Substitutions in an antibody against a Legionella DUF45 protein

Our target is a DUF45 domain-containing protein from Legionella pneumophila: MIDDSKAKPQVKLVRGQLQIIASRNIEHRRQLLSDWYKQKAFEVFSKRLDQLLSTAPWIKECPSINLRAMRSRWGSCAVNGKITLNTHLIKAPIACIDYVILHELCHHFEHNHSDKFYRLLNQVSPNWKQVKQYLDKAANLYLMT

We start from this antibody Fv, numbered sequentially along each chain: VH: QVQLQESGPGLVKPSETLSLTCTVSGSSISDNGWHWVRQPPGKGLEGLGVINSLGNAYYNSALMSRVTISKDNSKSQVSLKMSSLTAADTAVYYCARILYVRMLDVWGQGTTVTVSS VL: DIQMTQSPSSLSASLGDRVTISCSASQGVSKFLNWYQQKPDGTVKLLIYYASRLQSGVPSRFSGSGSGTDYTLTISSLQPEDIATYYCQQGKKRLVTFGGGTKLEIK

Predicted structure:
């Protein structure tokens, strides 16, 4: 019924005016947009993770990815290795997505933000300071929408 | 549309080396991972190994001394070589594209290899 | 290595029946679990990926569920073209492994 190939840009540009024969309900439209963003985020983040795992030899198993809309952080890594990524990160450039994923992959090696952690992060993401600065400045724009 | 086609000898003698080629159309082999899978007669699917987009290969531990997977980007081909064949290596051999979550989203039609004197 | 166990190994059902196939992993696979259909001619297709996501072009009567070690493929209303062998596959480790397969026949 809905054309997924057109949902993301048209939904964003039209501001909730969806051509859904079954529903004109504002809450149903919001749910469709949220679901579309979650699905898109899953696809993009999973593809980036797969590519980045080849540069992370300390990772023996695919980490599971959990998606959440969060207000104060872009990602986290649980003690068991599960990675949580902010769904709003989908709005950021690929380089930012890669940085956040690599940051969380480094936590599989070093749980704390020690010298060892930053040596590894520098090795896999040499421009990370620049990218972090961009994300910090853009946080209100991406996280409030 | 991505299509995969396996090719190689149908009959091979014991102790020889099997060479199979998977020809890929509709996708860049340099941007993707590629998996070889086999199925002995009346049995299930068995993964042989994978080559990722960077050219790193990982193999089934029971077979790793005998199996080599490589790719040739200019010919759009992924290759399997398996040495020291025995009758137990008789199977249908498939190639497949491996994507995120390690799903094998596109498969070749398979090629039958019989190892017999 | 992660061992995958499917049950049943074979199954006969009538057209229109709800069919359920189980897959159990020797350790948790965190929804890195994919399902395949192998037709009698040997053609293999991906049906379900990441435990419950439907591959493009796959009929909606197919669904997947599960978490941890235990996963299920369901066909809500069996059709004649569903005669096939079904395989689960874990994607948690670098080397994928498959279940032993479930051969589905129509009564």
């Amino acid at each position: 019924m809905i054309d997924d190939s057109k949902a993301k840009p048209q939904v964003k540009l039209v501001r909730g005016q969806l051509q859904i024969i079954a529903s004109r309900n504002i809450e149903h439209r919001r749910q469709l947009l949220s679901d579309w963003y979650k699905q898109k985020a899953f696809e993009v983040f999973s593809k980036r993770l797969d590519q980045l795992l080849s540069t992370a030899p300390w990772i023996k198993e695919c980490p599971s990815i959990n998606l959440r809309a969060m207000r104060s952080r872009w990602g986290s890594c649980a003690v068991n290795g599960k990675i949580t990524l902010n769904t709003h990160l989908i709005k950021a450039p690929i380089a930012c997505i890669d940085y956040v994923i690599l940051h969380e992959l480094c936590h599989h090696f070093e749980h704390n933000h020690s010298d060892k952690f930053y040596r590894l992060l520098n090795q896999v993401s040499p421009n990370w300071k620049q990218v972090k600065q961009y994300l910090d400045k853009a946080a209100n724009l991406y996280l409030m929408t | 549309q991505v299509q995969l086609q396996e090719s190689g000898p149908g009959l091979v003698k014991p102790s020889e080396t099997l060479s199979l080629t998977c020809t890929v159309s509709g996708s860049s082999i340099s941007d993707n991972g590629w998996h070889w899978v086999r199925q002995p007669p009346g049995k299930g699917l068995e993964g042989l190994g994978v080559i990722n987009s960077l050219g790193n290969a990982y193999y089934n531990s029971a077979l790793m001394s005998r199996v080599t997977i490589s790719k040739d980007n200019s010919k759009s081909q992924v290759s399997l070589k398996m040495s020291s064949l025995t009758a137990a290596d008789t199977a249908v051999y498939y190639c497949a594209r491996i994507l995120y979550v390690r799903m094998l989203d596109v498969w070749g039609q398979g090629t039958t290899v019989t190892v017999s004197s | 290595d992660i061992q995958m166990t499917q049950s049943p190994s074979s199954l006969s059902a009538s057209l229109g029946d709800r069919v359920t196939i189980s897959c159990s992993a020797s350790q948790g696979v965190s929804k890195f679990l994919n399902w395949y259909q192998q037709k009698p001619d040997g053609t293999v297709k991906l049906l379900i990926y990441y435990a419950s996501r439907l591959q493009s072009g796959v009929p909606s009567r197919f669904s997947g569920s599960g978490s941890g070690t235990d996963y299920t493929l369901t066909i809500s209303s069996l059709q004649p073209e569903d005669i096939a062998t079904y395989y689960c596959q874990q994607g948690k480790k670098r080397l994928v492994t498959f279940g032993g397969g479930t051969k589905l026949e129509i009564k």

Every structure and outcome here comes from computational prediction, and none is measured.

1. We begin with heavy-chain arginine 102 to leucine, in CDR-H3, and light-chain serine 30 to tyrosine, in CDR-L1. The old residues only graze target Cys62 and Ser64, respectively. Under this pair, predicted binding is far worse. No reliable bound structure emerges, so we cannot apportion the loss, and the starting design remains the running best.

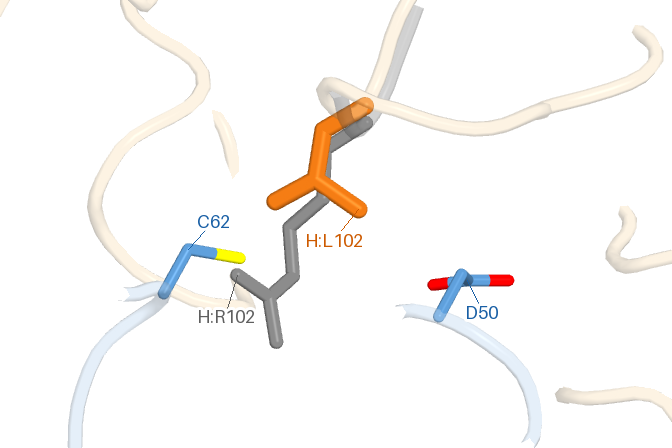
Heavy-chain arginine 102 (gray) to leucine (orange), with target Asp50 and Cys62 in blue. Here and below, any dashes link polar atoms that lie close in one sampled model; only those that persist from model to model count as bonds in the text.

2. Next is light-chain phenylalanine 32 to glutamine, in CDR-L1, where the ring lies against target Cys62, Pro63 and Ser64. This variant is predicted to bind more tightly than the running best, and we keep it. Glutamine hydrogen-bonds to the Cys62 backbone and still rests on Ser64, suggesting that this exposed backbone suits a polar partner. Elsewhere, heavy-chain Ser53, Leu54 and Arg102 gain contacts with target Ser54, Thr55 and Cys62, respectively, while light-chain Lys92 loses one hydrogen bond to Cys62.

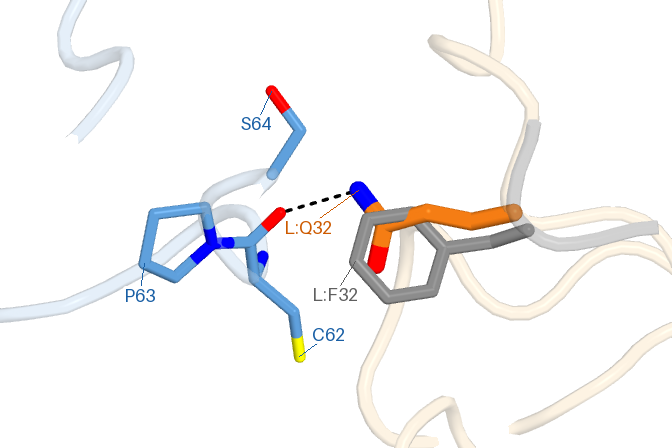
Light-chain phenylalanine 32 to glutamine, with target Cys62, Pro63 and Ser64.

3. Now take light-chain arginine 94 to glutamine, in CDR-L3. Arginine hydrogen-bonds to the target backbone at Leu53, Ala56 and Ile59. Should we adopt this substitution, the target is expected to be held far more weakly. Glutamine leans on target Cys62 and makes none of those bonds, probably lacking the reach and the multiple donors to span that backbone.

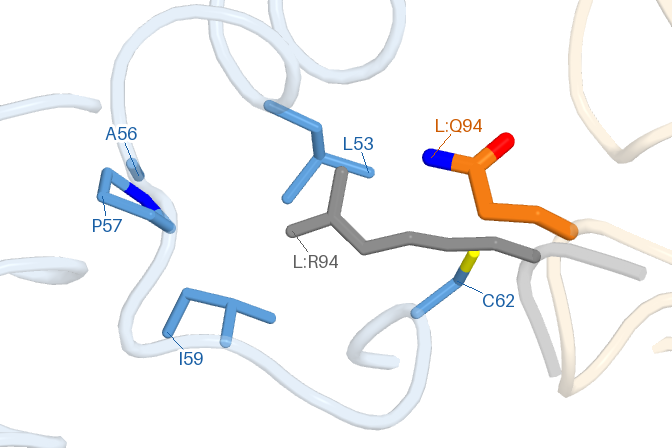
Light-chain arginine 94 to glutamine, with target Leu53, Ala56, Ile59 and Cys62.

4. At the same backbone site, we try light-chain arginine 94 to valine. With valine, modelled binding is much worse. The antibody cannot be placed with confidence, but a short hydrocarbon side chain donates no hydrogen bonds, which plausibly explains the loss. Arginine stays.

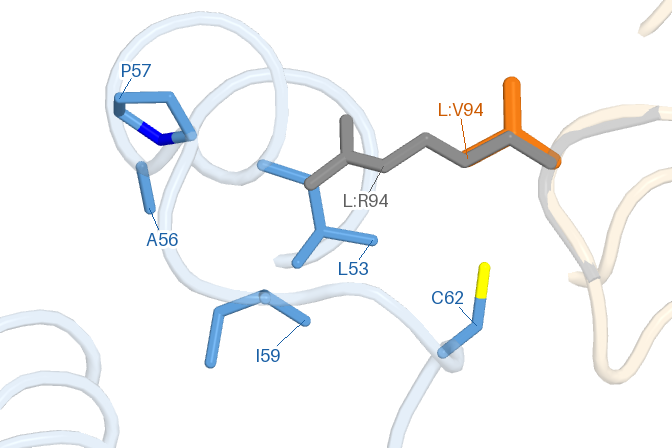
Light-chain arginine 94 to valine, with target Leu53, Ala56 and Ile59.

5. Heavy-chain arginine 102 to phenylalanine changes a residue that now rests against target Cys62. The prediction is a far looser binder than the running best. The bound arrangement is uncertain; perhaps a rigid, neutral ring cannot replace a flexible positive side chain near target Asp50.

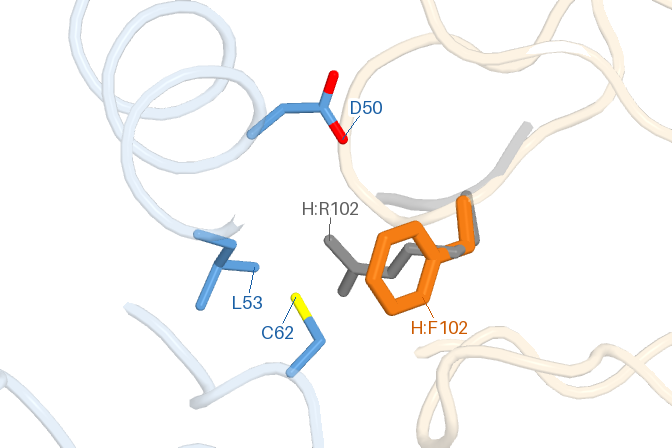
Heavy-chain arginine 102 to phenylalanine, with target Asp50, Leu53 and Cys62.

6. Also in CDR-H3, consider heavy-chain tyrosine 100 to aspartate. Tyrosine lies along a target helix at Ser46 and Lys47. Should aspartate go in, the predicted hold is far weaker. We get no dependable complex, though losing the ring's broad packing surface is a reasonable explanation.

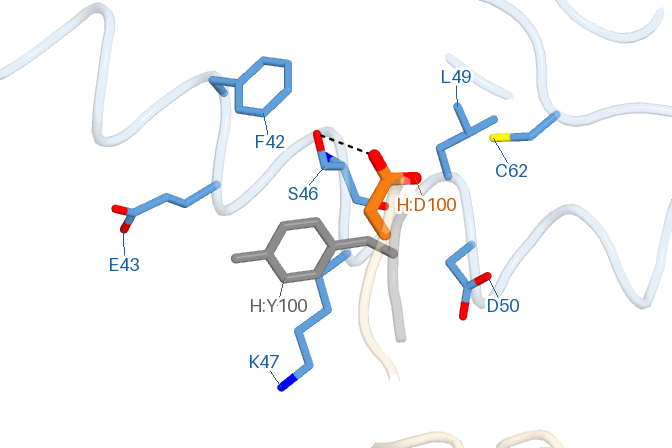
Heavy-chain tyrosine 100 to aspartate, with target Ser46, Lys47 and Asp50.

7. This variant combines heavy-chain tyrosine 100 to phenylalanine, on that helix, with light-chain serine 30 to arginine, at the fringe of target Ser64. Under the two substitutions, computed binding is far worse. There is no trustworthy structure to inspect. The missing hydroxyl, the bulky new positive charge, or both could be responsible.

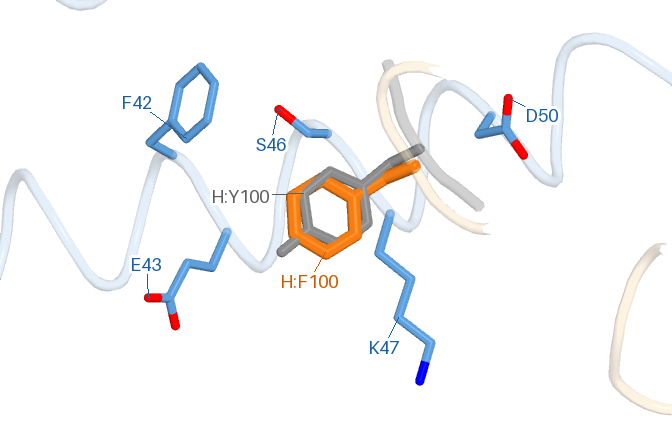
Heavy-chain tyrosine 100 to phenylalanine, with target Glu43, Ser46 and Lys47.

8. Heavy-chain arginine 102 to aspartate reverses the charge beside target Cys62. We get a much looser predicted binder, with no well-defined placement. Repulsion from target Asp50 may contribute, but neutral phenylalanine also fares badly, so the shared cause is more likely the loss of arginine's length or positive charge.

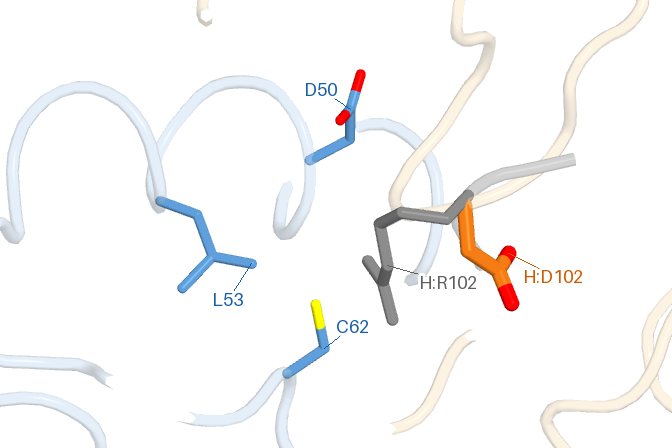
Heavy-chain arginine 102 to aspartate, with target Asp50, Leu53 and Cys62.

9. In CDR-H2, we change heavy-chain leucine 54 to phenylalanine. Leucine sits against target Ser54 and Thr55. Should we take the ring, the target is expected to be held about equally tightly. Phenylalanine also reaches target Gln51, and the heavy-chain Val101 backbone hydrogen-bonds to target Asp50, but heavy-chain Ser53 loses its bond to target Ser54. The gains and loss may cancel, and leucine stays.

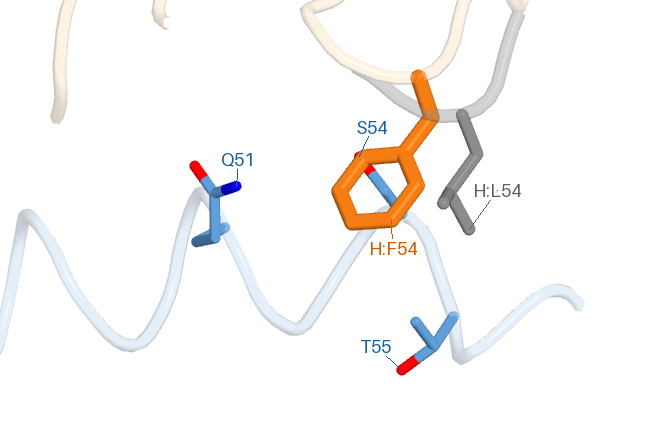
Heavy-chain leucine 54 to phenylalanine, with target Gln51, Ser54 and Thr55.

10. Light-chain tyrosine 50 to arginine takes us to CDR-L2, where tyrosine presses on target Phe42 and hydrogen-bonds to the backbone of target Ile65. Under this substitution, predicted binding is far worse. No convincing complex forms in the model. Arginine is presumably a poor substitute for an aromatic ring against this hydrophobic residue.

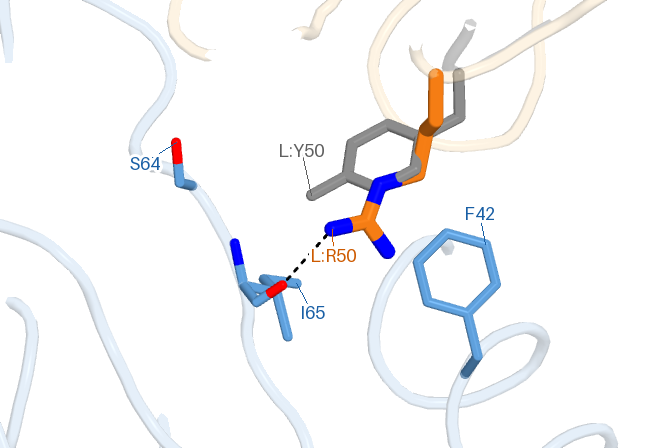
Light-chain tyrosine 50 to arginine, with target Phe42, Ser64 and Ile65.

11. Now we pair heavy-chain serine 53 to threonine, in CDR-H2, with light-chain lysine 92 to arginine, in CDR-L3. Serine hydrogen-bonds to target Ser54; lysine lies against target Glu61 and pairs backbone to backbone with Cys62. The variant is predicted to bind more tightly and becomes the running best. Those contacts persist, while arginine adds a salt bridge to Glu61 and another hydrogen bond to the Cys62 backbone. Its branched, charged tip may suit this loop, but neither substitution is tested alone.

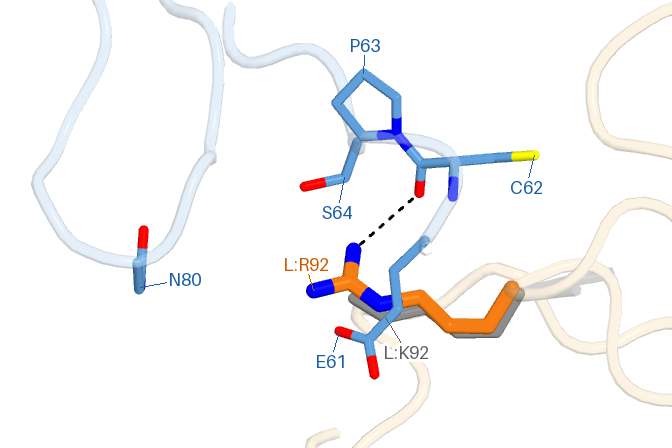
Light-chain lysine 92 to arginine, with target Glu61 and Cys62.

12. Heavy-chain tyrosine 100 to glycine comes with light-chain arginine 92 to lysine. Tyrosine now covers target Ser46, Lys47 and Asp50, while arginine engages target Glu61 and Cys62. Should we adopt both, the modelled grip is far weaker. The bound geometry is unreliable. Glycine strips away the ring and lysine may give up arginine's extra bonds, but we cannot separate their effects.

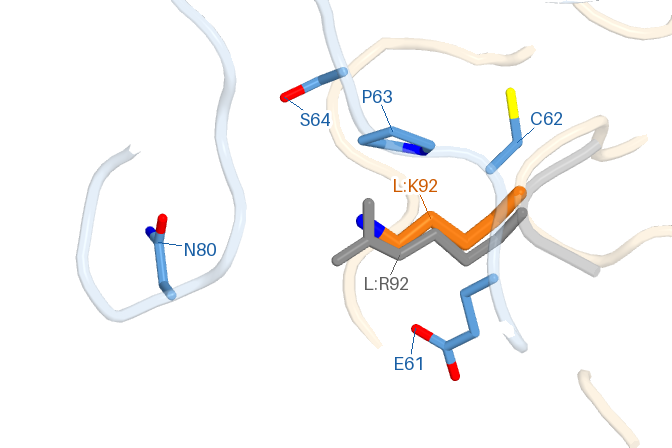
Light-chain arginine 92 to lysine, with target Glu61 and Cys62.

13. Heavy-chain tyrosine 100 to glutamine alters that same helix contact on its own. With glutamine, computed binding is much worse, and no clear binding mode appears. Together with the aspartate variant, this suggests that polarity without a ring is insufficient here.

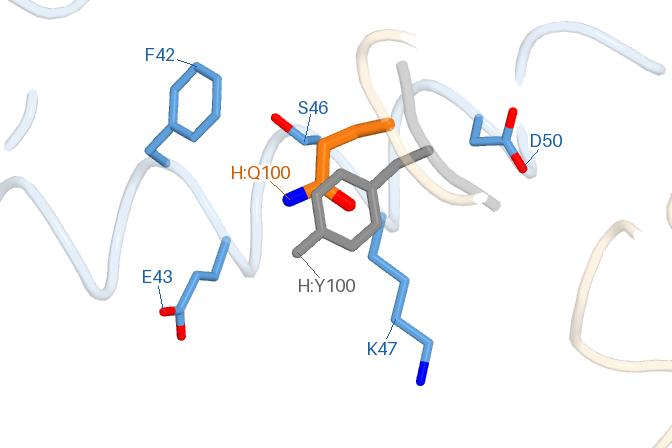
Heavy-chain tyrosine 100 to glutamine, with target Ser46, Lys47 and Asp50.

14. Next door in CDR-H3 is heavy-chain valine 101 to leucine. Valine scarcely reaches target Phe42 and Ser46. The prediction is a tighter binder than the running best, so we carry leucine forward. It settles against both residues, its extra carbon probably closing a gap. That apparently outweighs two losses: a salt bridge that heavy-chain Arg102 has by now formed with target Asp50, and the hydrogen bond from light-chain Tyr50 to target Ile65.

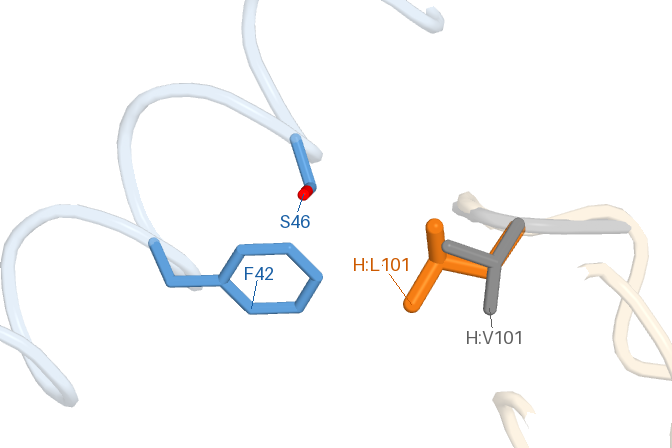
Heavy-chain valine 101 to leucine, with target Phe42 and Ser46.

15. We combine heavy-chain tyrosine 100 to histidine with light-chain arginine 53 to asparagine, in CDR-L2. Tyrosine has its three helix contacts; arginine hydrogen-bonds to target Gln39 and rests on Phe42. Should both go in, the expected hold is about the same, and we keep neither. Histidine preserves the packing and adds a hydrogen bond to target Glu43, while asparagine only brushes Gln39 and Phe42. A polar ring seems able to stand in for tyrosine, although opposing effects could be cancelling.

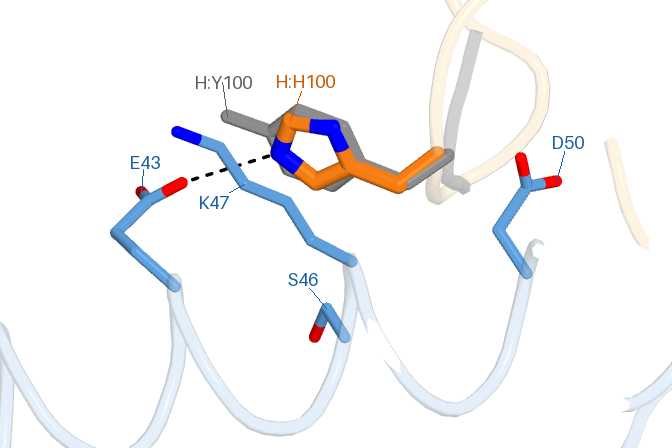
Heavy-chain tyrosine 100 to histidine, with target Glu43, Ser46, Lys47 and Asp50.

16. Here heavy-chain leucine 54 to glycine joins light-chain arginine 53 to asparagine. Leucine contacts target Ser54 and Thr55, and arginine contacts target Gln39 and Phe42. Under this pair, predicted binding is essentially unaffected, so the running best stands. Glycine merely skims Ser54, and asparagine hardly meets Gln39 or Phe42, suggesting that the original contacts contribute little.

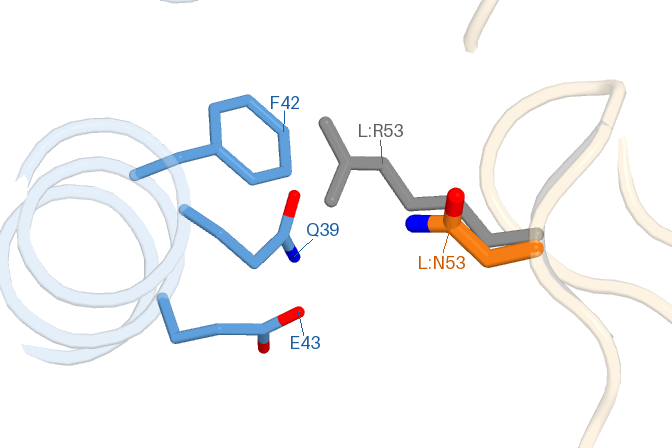
Light-chain arginine 53 to asparagine, with target Gln39, Phe42 and Glu43.

17. Heavy-chain tyrosine 100 to histidine now accompanies light-chain serine 30 to aspartate. Tyrosine lies on the helix, and serine just grazes target Ser64. Predicted binding is on par with the running best, which we retain. Histidine again keeps the packing and bonds to target Glu43. Aspartate packs and hydrogen-bonds with Ser64 and forms a salt bridge with target Lys82. These added contacts do not explain the unchanged outcome, though the cost of shedding water may offset them.

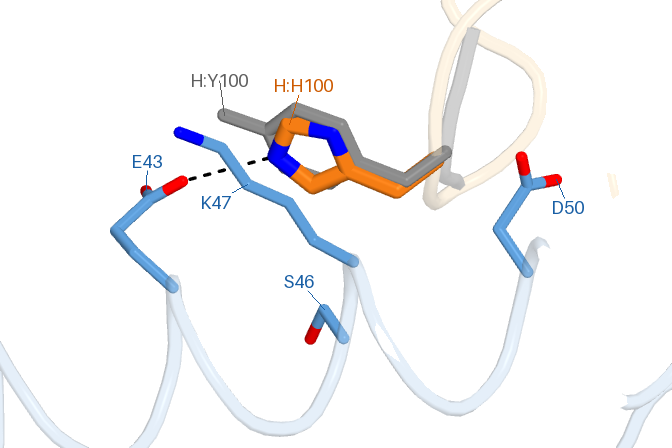
Heavy-chain tyrosine 100 to histidine, beside target Glu43, Ser46, Lys47 and Asp50.

The overall best is variant 14, which has a confidently modelled interface and is predicted to bind far better than the start. It carries heavy-chain serine 53 to threonine and valine 101 to leucine, with light-chain phenylalanine 32 to glutamine and lysine 92 to arginine.

Here is its sequence: VH: QVQLQESGPGLVKPSETLSLTCTVSGSSISDNGWHWVRQPPGKGLEGLGVINTLGNAYYNSALMSRVTISKDNSKSQVSLKMSSLTAADTAVYYCARILYLRMLDVWGQGTTVTVSS VL: DIQMTQSPSSLSASLGDRVTISCSASQGVSKQLNWYQQKPDGTVKLLIYYASRLQSGVPSRFSGSGSGTDYTLTISSLQPEDIATYYCQQGRKRLVTFGGGTKLEIK

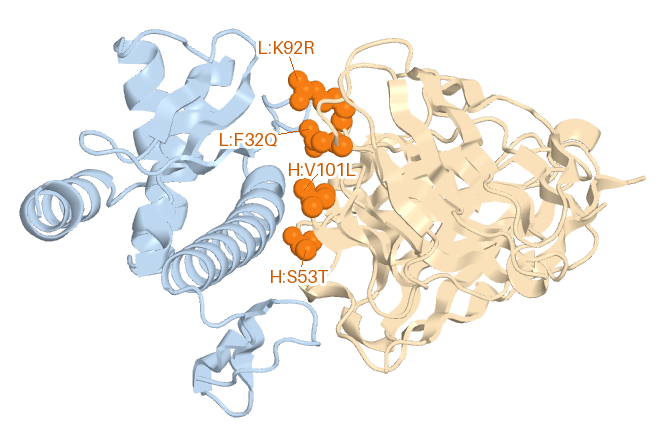
The final complex, with the target pale blue, the antibody pale orange and the substituted side chains as orange spheres.

So what does this target want? Along its stretch from Leu53 to Cys62, the predictions favor side chains that hydrogen-bond to backbone: light-chain Arg94 and Gln32. Light-chain Arg92 also bonds there and pairs with target Glu61, although its benefit is seen only together with heavy-chain Thr53.

Along the target helix from Phe42 to Asp50, they favor close packing: tyrosine at light-chain 50, leucine over valine at heavy-chain 101, and a polar ring at heavy-chain 100, either tyrosine or apparently histidine. They also favor arginine at heavy-chain 102, despite its modest contacts.

The predictions argue against shortening light-chain Arg94, replacing heavy-chain Arg102 with a hydrophobic or acidic residue, or removing the rings at heavy-chain 100 and light-chain 50. Heavy-chain 54 and light-chain 53 look more forgiving, with little predicted change as their contacts come and go.